# Designing a minibinder against a Streptomyces GbsR/MarR family transcriptional regulator

Target sequence: MDDRTLAYTDRMAAFYAREYGFPPVAGRVLGYLLVCQPPQQTIAQLAGGLLASRSAIVGAVDLLAGHHAVRRTRSAGQRADYIGLDPRALEPSGFEGATYRQQAELAREALRLLDEGDTQRRSIIEEAAAFYDFMAERMPQLLDEWHAQRVRPRERD

Starting minibinder: SKERLREREAEIERIIRRYRSGELTKAEFLREAQRLFERFADDFDDEDEPEFERLRRAILEAARE

The two are predicted to dock like this:
């Protein structure tokens, strides 16, 4: 792995830590798997390539697999699992739509726990719930528009 | 163990010296570092994490030259 790839994986680490609270090694693993050769790697290869401990790599892979970003596979005759991008990682996730519905329901539950006199917090939470409902409705429509556009190109990637 | 920690540090220091002296190119240096970390990964416990981050940082700082 060259120093340009190491720099890229560090930029991925900073982004995912800032935006999603991931440990930095998780963004490094994801960034490396986007560009590595071969496209599938063992835990030991990831540890060597990213200059990281096995424990950090295992934790990162488990986290990313839970988000459907990477996948473990084992081929016949191999002693170790191979890690690569999950095919679902390249598709828009319905997860965001379901997440918005869940967030709206949690917000409404918070309103049931709040004192009716706490008008300031109630107002903030009511607005958040309305936003989440709006996104839950609109996200499927946006994904449908994307899928219609995506199907047109010269060849599917 | 403290003996393994010293051995890993000594190996990293040796490849940094070889790089700084011109014996290794940057590409050779990074390949040696990756080979060492791949080997180190098999005999690690969680208490060694600060060591790995320190060694990683030393490698990357040296490679910037």
């Amino acid at each position: 792995m060259d120093d340009r790839t190491l720099a890229y994986t560090d930029r991925m680490a900073a982004f995912y830590a800032r935006e999603y609270g991931f440990p930095p090694v998780a963004g490094r693993v994801l960034g490396y798997l986007l560009v590595c050769q071969p496209p599938q790697q063992t835990i030991a290869q990831l540890a060597g390539g990213l200059l990281a401990s096995r424990s950090a790599i295992v934790g990162a892979v488990d986290l990313l697999a839970g988000h459907h970003a990477v996948r473990r596979t084992r081929s016949a005759g191999q002693r170790a699992d191979y890690i690569g991008l999950d095919p679902r990682a390249l598709e828009p996730s319905g997860f965001e739509g379901a997440t918005y519905r869940q967030q709206a329901e949690l917000a409404r539950e918070a309103l049931r726990l709040l004192d009716e006199g706490d008008t300031q917090r109630r107002s903030i939470i009511e607005e958040a719930a309305a936003f989440y409902d709006f996104m839950a409705e609109r996200m499927p429509q946006l994904l449908d528009e994307w899928h219609a556009q995506r199907v047109r190109p010269r060849e599917r990637d | 163990s403290k003996e393994r920690l010293r051995e890993r540090e000594a190996e990293i220091e040796r490849i940094i010296r070889r790089y700084r002296s011109g014996e290794l190119t940057k590409a050779e240096f990074l390949r040696e570092a990756q080979r060492l970390f791949e080997r180190f990964a098999d005999d690690f416990d969680d208490e060694d994490e600060p060591e790995f981050e320190r060694l990683r940082r030393a490698i990357l700082e040296a490679a910037r030259e």

All structures and binding outcomes described here come from computational prediction, and none has been measured in an assay.

## Helices 2 and 3 and the connecting loop

The first design, F52Y+L60H, underperforms the starting sequence in silico. Both mutations add polarity to hydrophobic positions on the binder's helix 3. Neither sequence settles into a reliable pose on the target, so the decline cannot be traced to a contact, and the starting sequence remains the current lead.

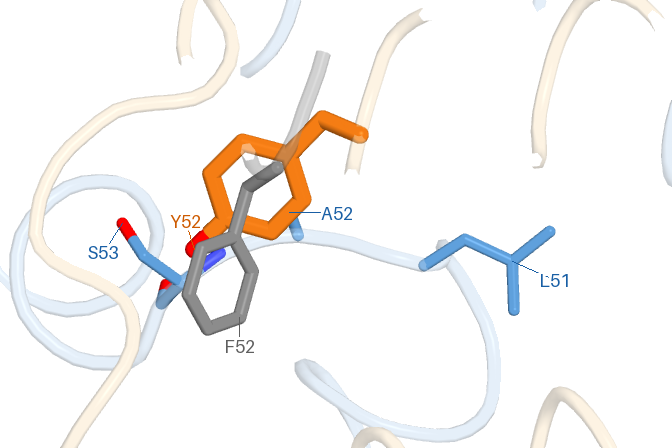
Close-up of F52Y with target L51, A52 and S53, showing the old side chain in gray, the new one in orange and target residues in blue. Each close-up shows one of several predicted models, with close polar atoms joined by dashes; the description keeps to bonds found in a majority of the models.

Q34Y+R56Q is expected to reduce affinity and is set aside. It places an aromatic ring on helix 2 and removes a positive charge from helix 3, but with the binder's placement still uncertain, neither change can be singled out.

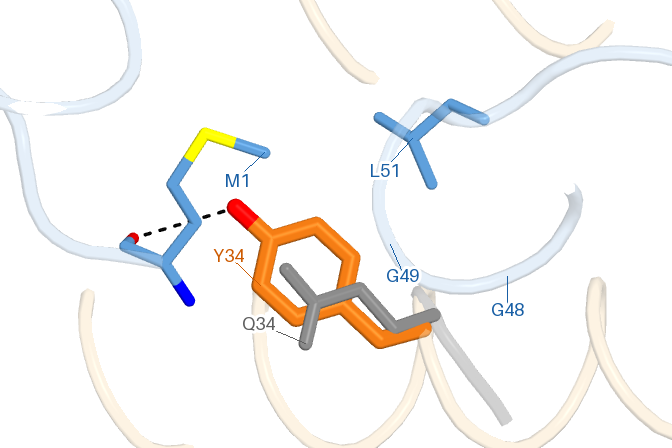
Close-up of Q34Y with target M1, G48, G49 and L51.

With E47A, the modelled interaction is essentially unchanged. Removing this carboxylate from the loop between helices 2 and 3 leaves the pose unresolved, and the current lead keeps E47.

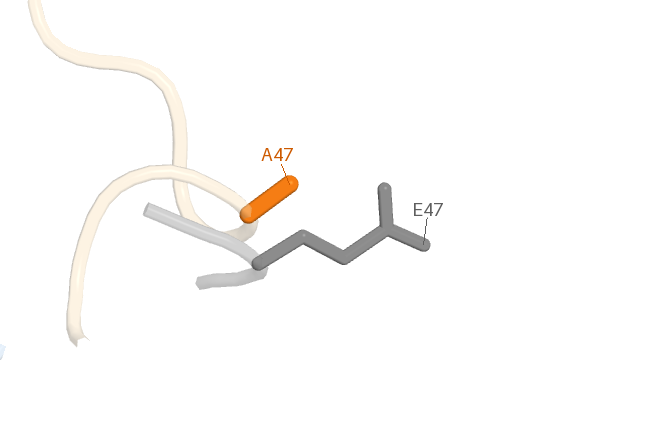
Close-up of E47A, with no target residue near enough to draw.

F44Y, in the same loop, is expected to enhance affinity greatly, and the design becomes the current lead. The binder now adopts a well-defined pose, although Y44 itself only grazes target R54. So marginal a contact does not explain the gain. One possibility is that the added hydroxyl suits a partly exposed position and helps the loop settle.

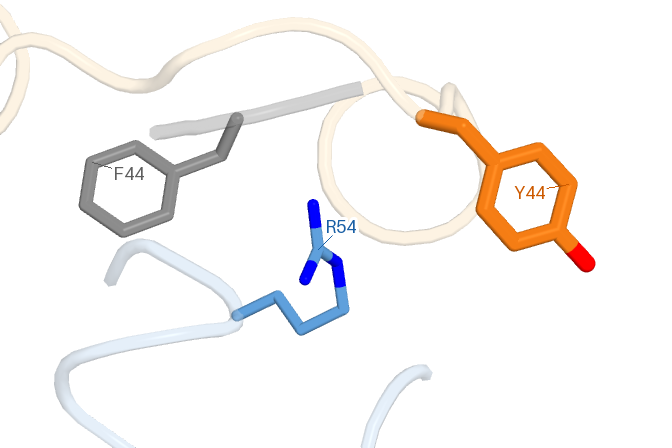
Close-up of F44Y with target R54, the old binder superimposed on the new pose.

P50E performs about as well as the current lead in silico and is not retained. Neither proline nor glutamate at this position, early in helix 3, makes a lasting contact with the target, which probably explains the tolerance.

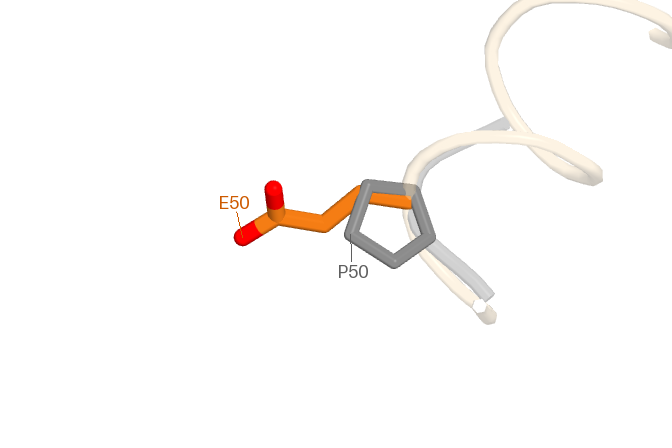
Close-up of P50E, where no target residue lies close enough to be shown.

## The helical faces near target L51 and A52

The modelled interaction gets weaker with L60D, which is discarded. On helix 3, binder L60 lightly touches target L6 and L51, whereas aspartate keeps no stable contact. Elsewhere, binder Q34 gains packing against target L51 and binder F52 loses its packing against target A52. A short, charged side chain appears poorly suited to the edge of this leucine patch.

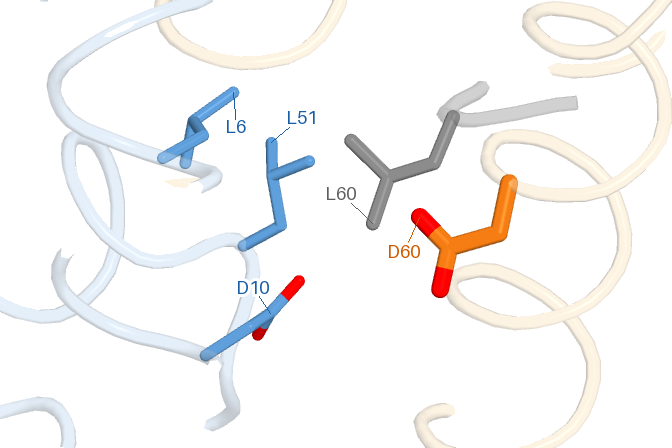
Close-up of L60D with target L6, D10 and L51.

E38I+D43N underperforms by a wide margin in silico and is dropped. Binder E38, on helix 2, rests against target A44 and Q45, while D43 in the loop has no persistent partner. With both acids replaced, the pose is no longer dependable. The loss of packing at position 38 is a plausible cause, but an effect of N43 on the loop cannot be excluded.

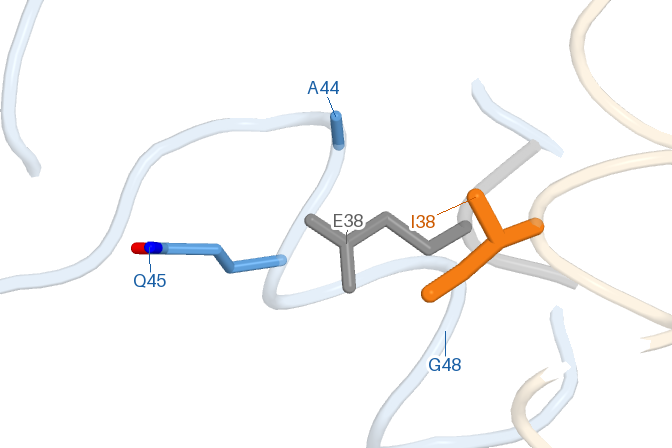
Close-up of E38I with target A44, Q45 and G48.

I59A is expected to reduce affinity sharply, so the current lead stands. Binder I59, on helix 3, packs against target L51, and with alanine in its place the binder has no well-defined pose. A methyl group is probably too small to maintain this hydrophobic contact or to support the surrounding helices.

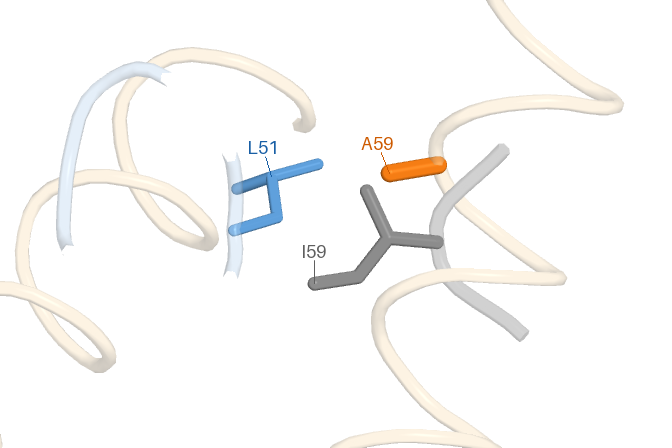
Close-up of I59A with target L51.

Y44E+F52A outperforms the current lead in silico and replaces it. Binder E44 gives up the tyrosine's faint contact with target R54. On helix 3, F52 lies against target A52 and S53, while the alanine retains only S53. Binder E49 gains packing against target A56, and binder E47 and E49 both lose hydrogen bonds to target S55.

These contacts do not readily explain the improvement, and neither mutation can take sole credit. The design does show that neither aromatic ring is required, and it fits the idea that position 44 prefers something more polar than phenylalanine.

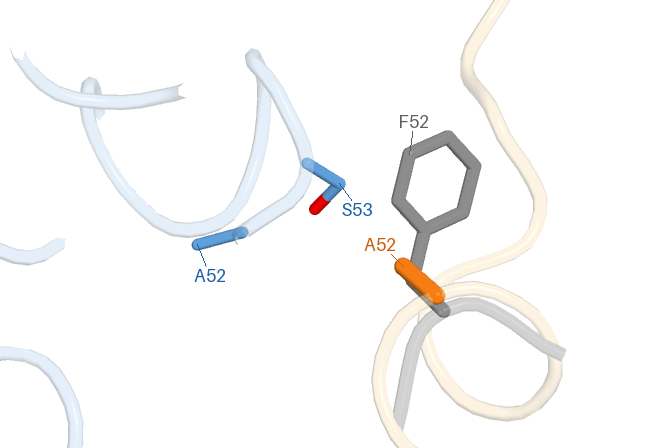
Close-up of F52A with target A52 and S53.

Under Q34R+E38A, both on helix 2, the modelled interaction becomes much weaker, and the pair is rejected. Binder Q34 hydrogen-bonds to the backbone of target M1 and G49 and packs against M1, G48, G49 and L51. Arginine keeps part of this arrangement but loses the G49 bond and the L51 contact. Alanine at position 38 only brushes target A44 and G48, in place of glutamate's packing on A44 and Q45.

New hydrogen bonds from binder E49 to target S55 and the A56 backbone do not compensate. Glutamine's compact amide may fit the exposed backbone better than arginine does, though the shortening at position 38 could matter as much.

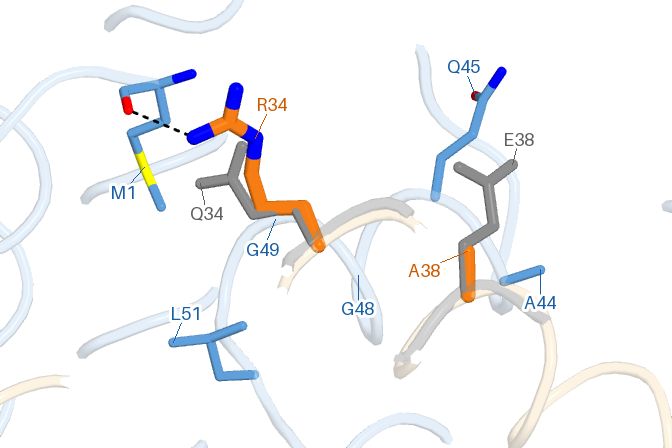
Close-up of Q34R+E38A with target M1, A44, Q45, G48, G49 and L51.

## The surroundings of target D10 and L51

R56T, on helix 3, is expected to reduce affinity substantially and is not kept. Binder R56 forms a salt bridge with target D10, hydrogen-bonds to the L50 backbone and packs against L51 and R28, despite sharing the latter's charge. Threonine reaches only target L51, through packing and a backbone hydrogen bond.

Binder E53 also loses its salt bridge with target R28, and binder E49 leaves target A56. Binder D42 gains packing on target A44 and the binder's A41 backbone bonds to target R54, but these apparently cannot make up for the arginine's reach and charge.

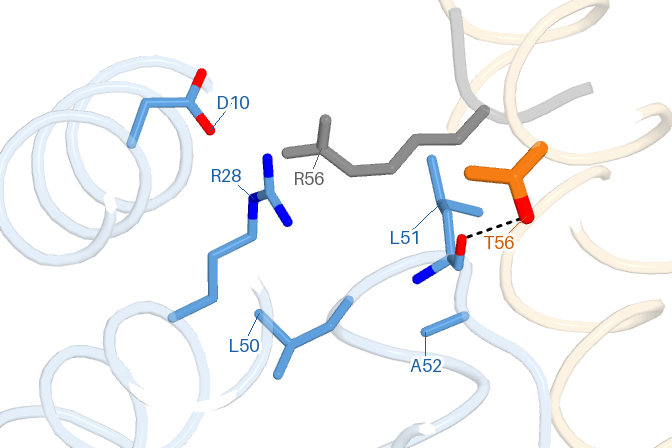
Close-up of R56T with target D10, R28, L50, L51 and A52.

R56H also underperforms markedly in silico, leaving arginine in the current lead. Histidine packs against target L51 and A52 and hydrogen-bonds to their backbone, but the links to D10, R28 and L50 disappear. Both replacements find backbone partners and both lose the salt bridge, which suggests that this site needs a long, positively charged side chain.

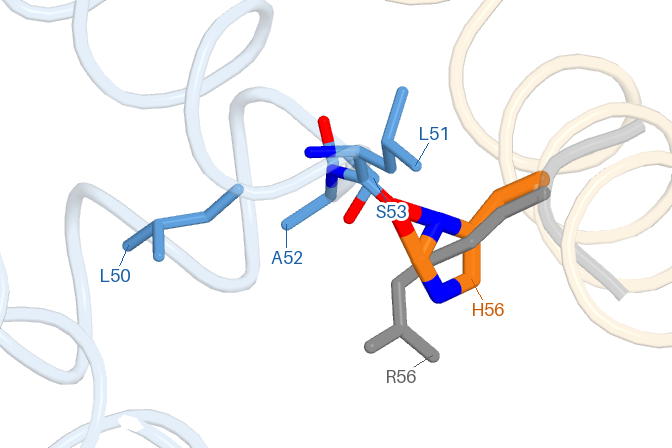
Close-up of R56H with target L50, L51, A52 and S53, the old binder overlaid on the new pose.

A33L makes the modelled interaction far weaker and is abandoned. At this helix 2 position, leucine makes no more than the glancing contact with target L51 that alanine does. Meanwhile, binder I59 loses its packing on target L51 and binder A52 its packing on target S53, although the binder's A41 backbone and E49 gain hydrogen bonds to target R54 and S55, respectively. The extra bulk may crowd the binder's core and displace helix 3.

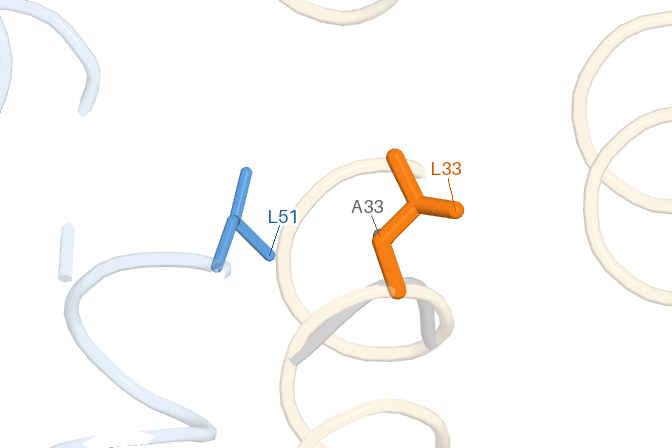
Close-up of A33L with target L51.

## The binder loop and its neighboring helices

E47D+I59V is expected to enhance affinity, and both mutations enter the current lead. Binder E47 has no sustained target contact at this stage, whereas D47 hydrogen-bonds to the backbone of target R54 and S55, bonds to the S55 side chain and packs against it. V59 preserves the packing on target L51. The binder's A41 backbone gains a hydrogen bond to target R54, while binder E53 loses its salt bridge with target R28.

Aspartate is well suited to accepting hydrogen bonds from backbone amides at the start of a helix, which is where these target residues lie. That makes D47 the likelier source of the gain, though it is not tested alone.

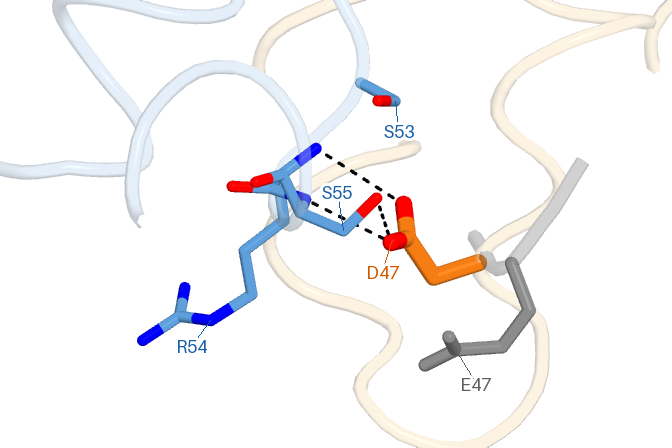
Close-up of E47D with target S53, R54 and S55.

With D47E+L60F, the modelled interaction weakens considerably, and the current lead is unchanged. Glutamate still bonds to the backbone of target R54 and S55, but it loses the S55 side-chain bond and shifts its packing to R54. Binder F60 touches target L6 as well as L51, the leucine's partner, so broader contact does not guarantee a better prediction. The longer acid may fit less precisely, the ring may be too bulky, or both.

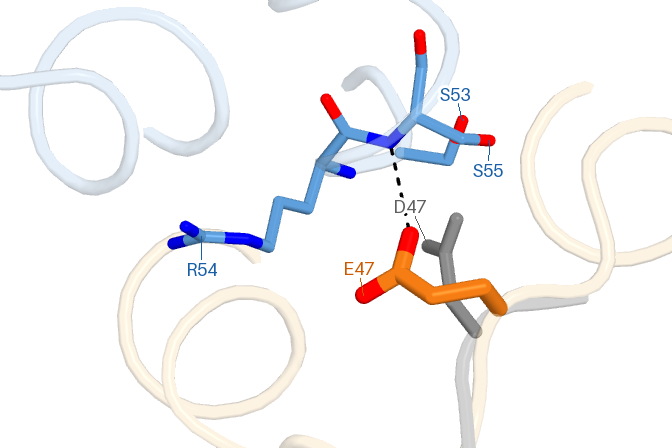
Close-up of D47E with target S53, R54 and S55.

D42E leaves the expected affinity about the same and is not adopted. Either acid at this position, at the end of helix 2, just skims target A44. Binder E49 picks up packing against target S53, with no evident benefit.

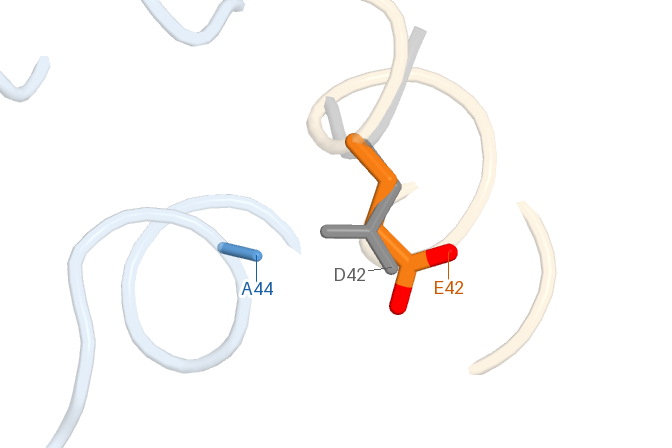
Close-up of D42E with target A44.

## What the target asks of a binder

The best design overall carries F44E+E47D+F52A+I59V. It far outperforms the starting sequence in silico and has a confidently predicted interface.

Final minibinder: SKERLREREAEIERIIRRYRSGELTKAEFLREAQRLFERFADDEDDDDEPEAERLRRAVLEAARE

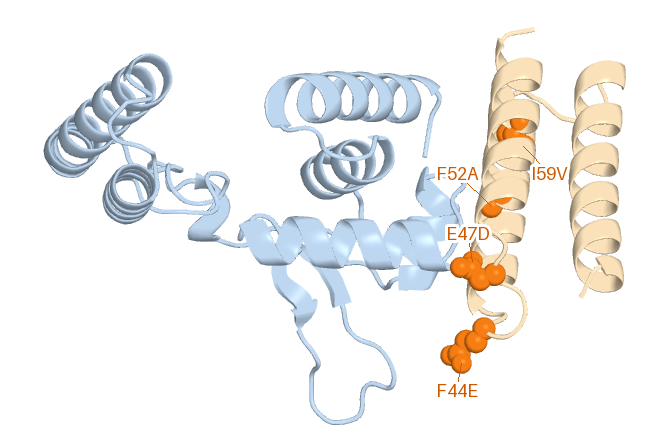
The whole final complex, with the target in pale blue, the binder in pale orange and side chains that differ from the start as orange spheres.

The predictions favor a binder that surrounds target L51 with hydrophobic side chains, here F37, V59 and L60. Position 59 accepts valine or isoleucine but not alanine, and every design that replaces L60 fares worse. Binder L30 extends the packing to target D3 and L6, while binder K26 forms a salt bridge with D3, although neither is varied.

Around this center, the predictions favor arginine at binder position 56 to reach target D10, and aspartate at 47 to engage target R54 and S55. Glutamine at 34 meets the backbone of target M1 and G49, and glutamate at 38 covers target A44 and Q45. The evidence for D47, Q34 and E38 comes from paired mutations and is less certain.

Alanine suffices at binder position 52, position 44 appears to prefer a polar residue, and positions 42 and 50 tolerate glutamate. The changes to avoid, on these predictions, are added bulk at 33, a negative charge at 60, truncation to alanine at 59, and a shorter, uncharged side chain at 56.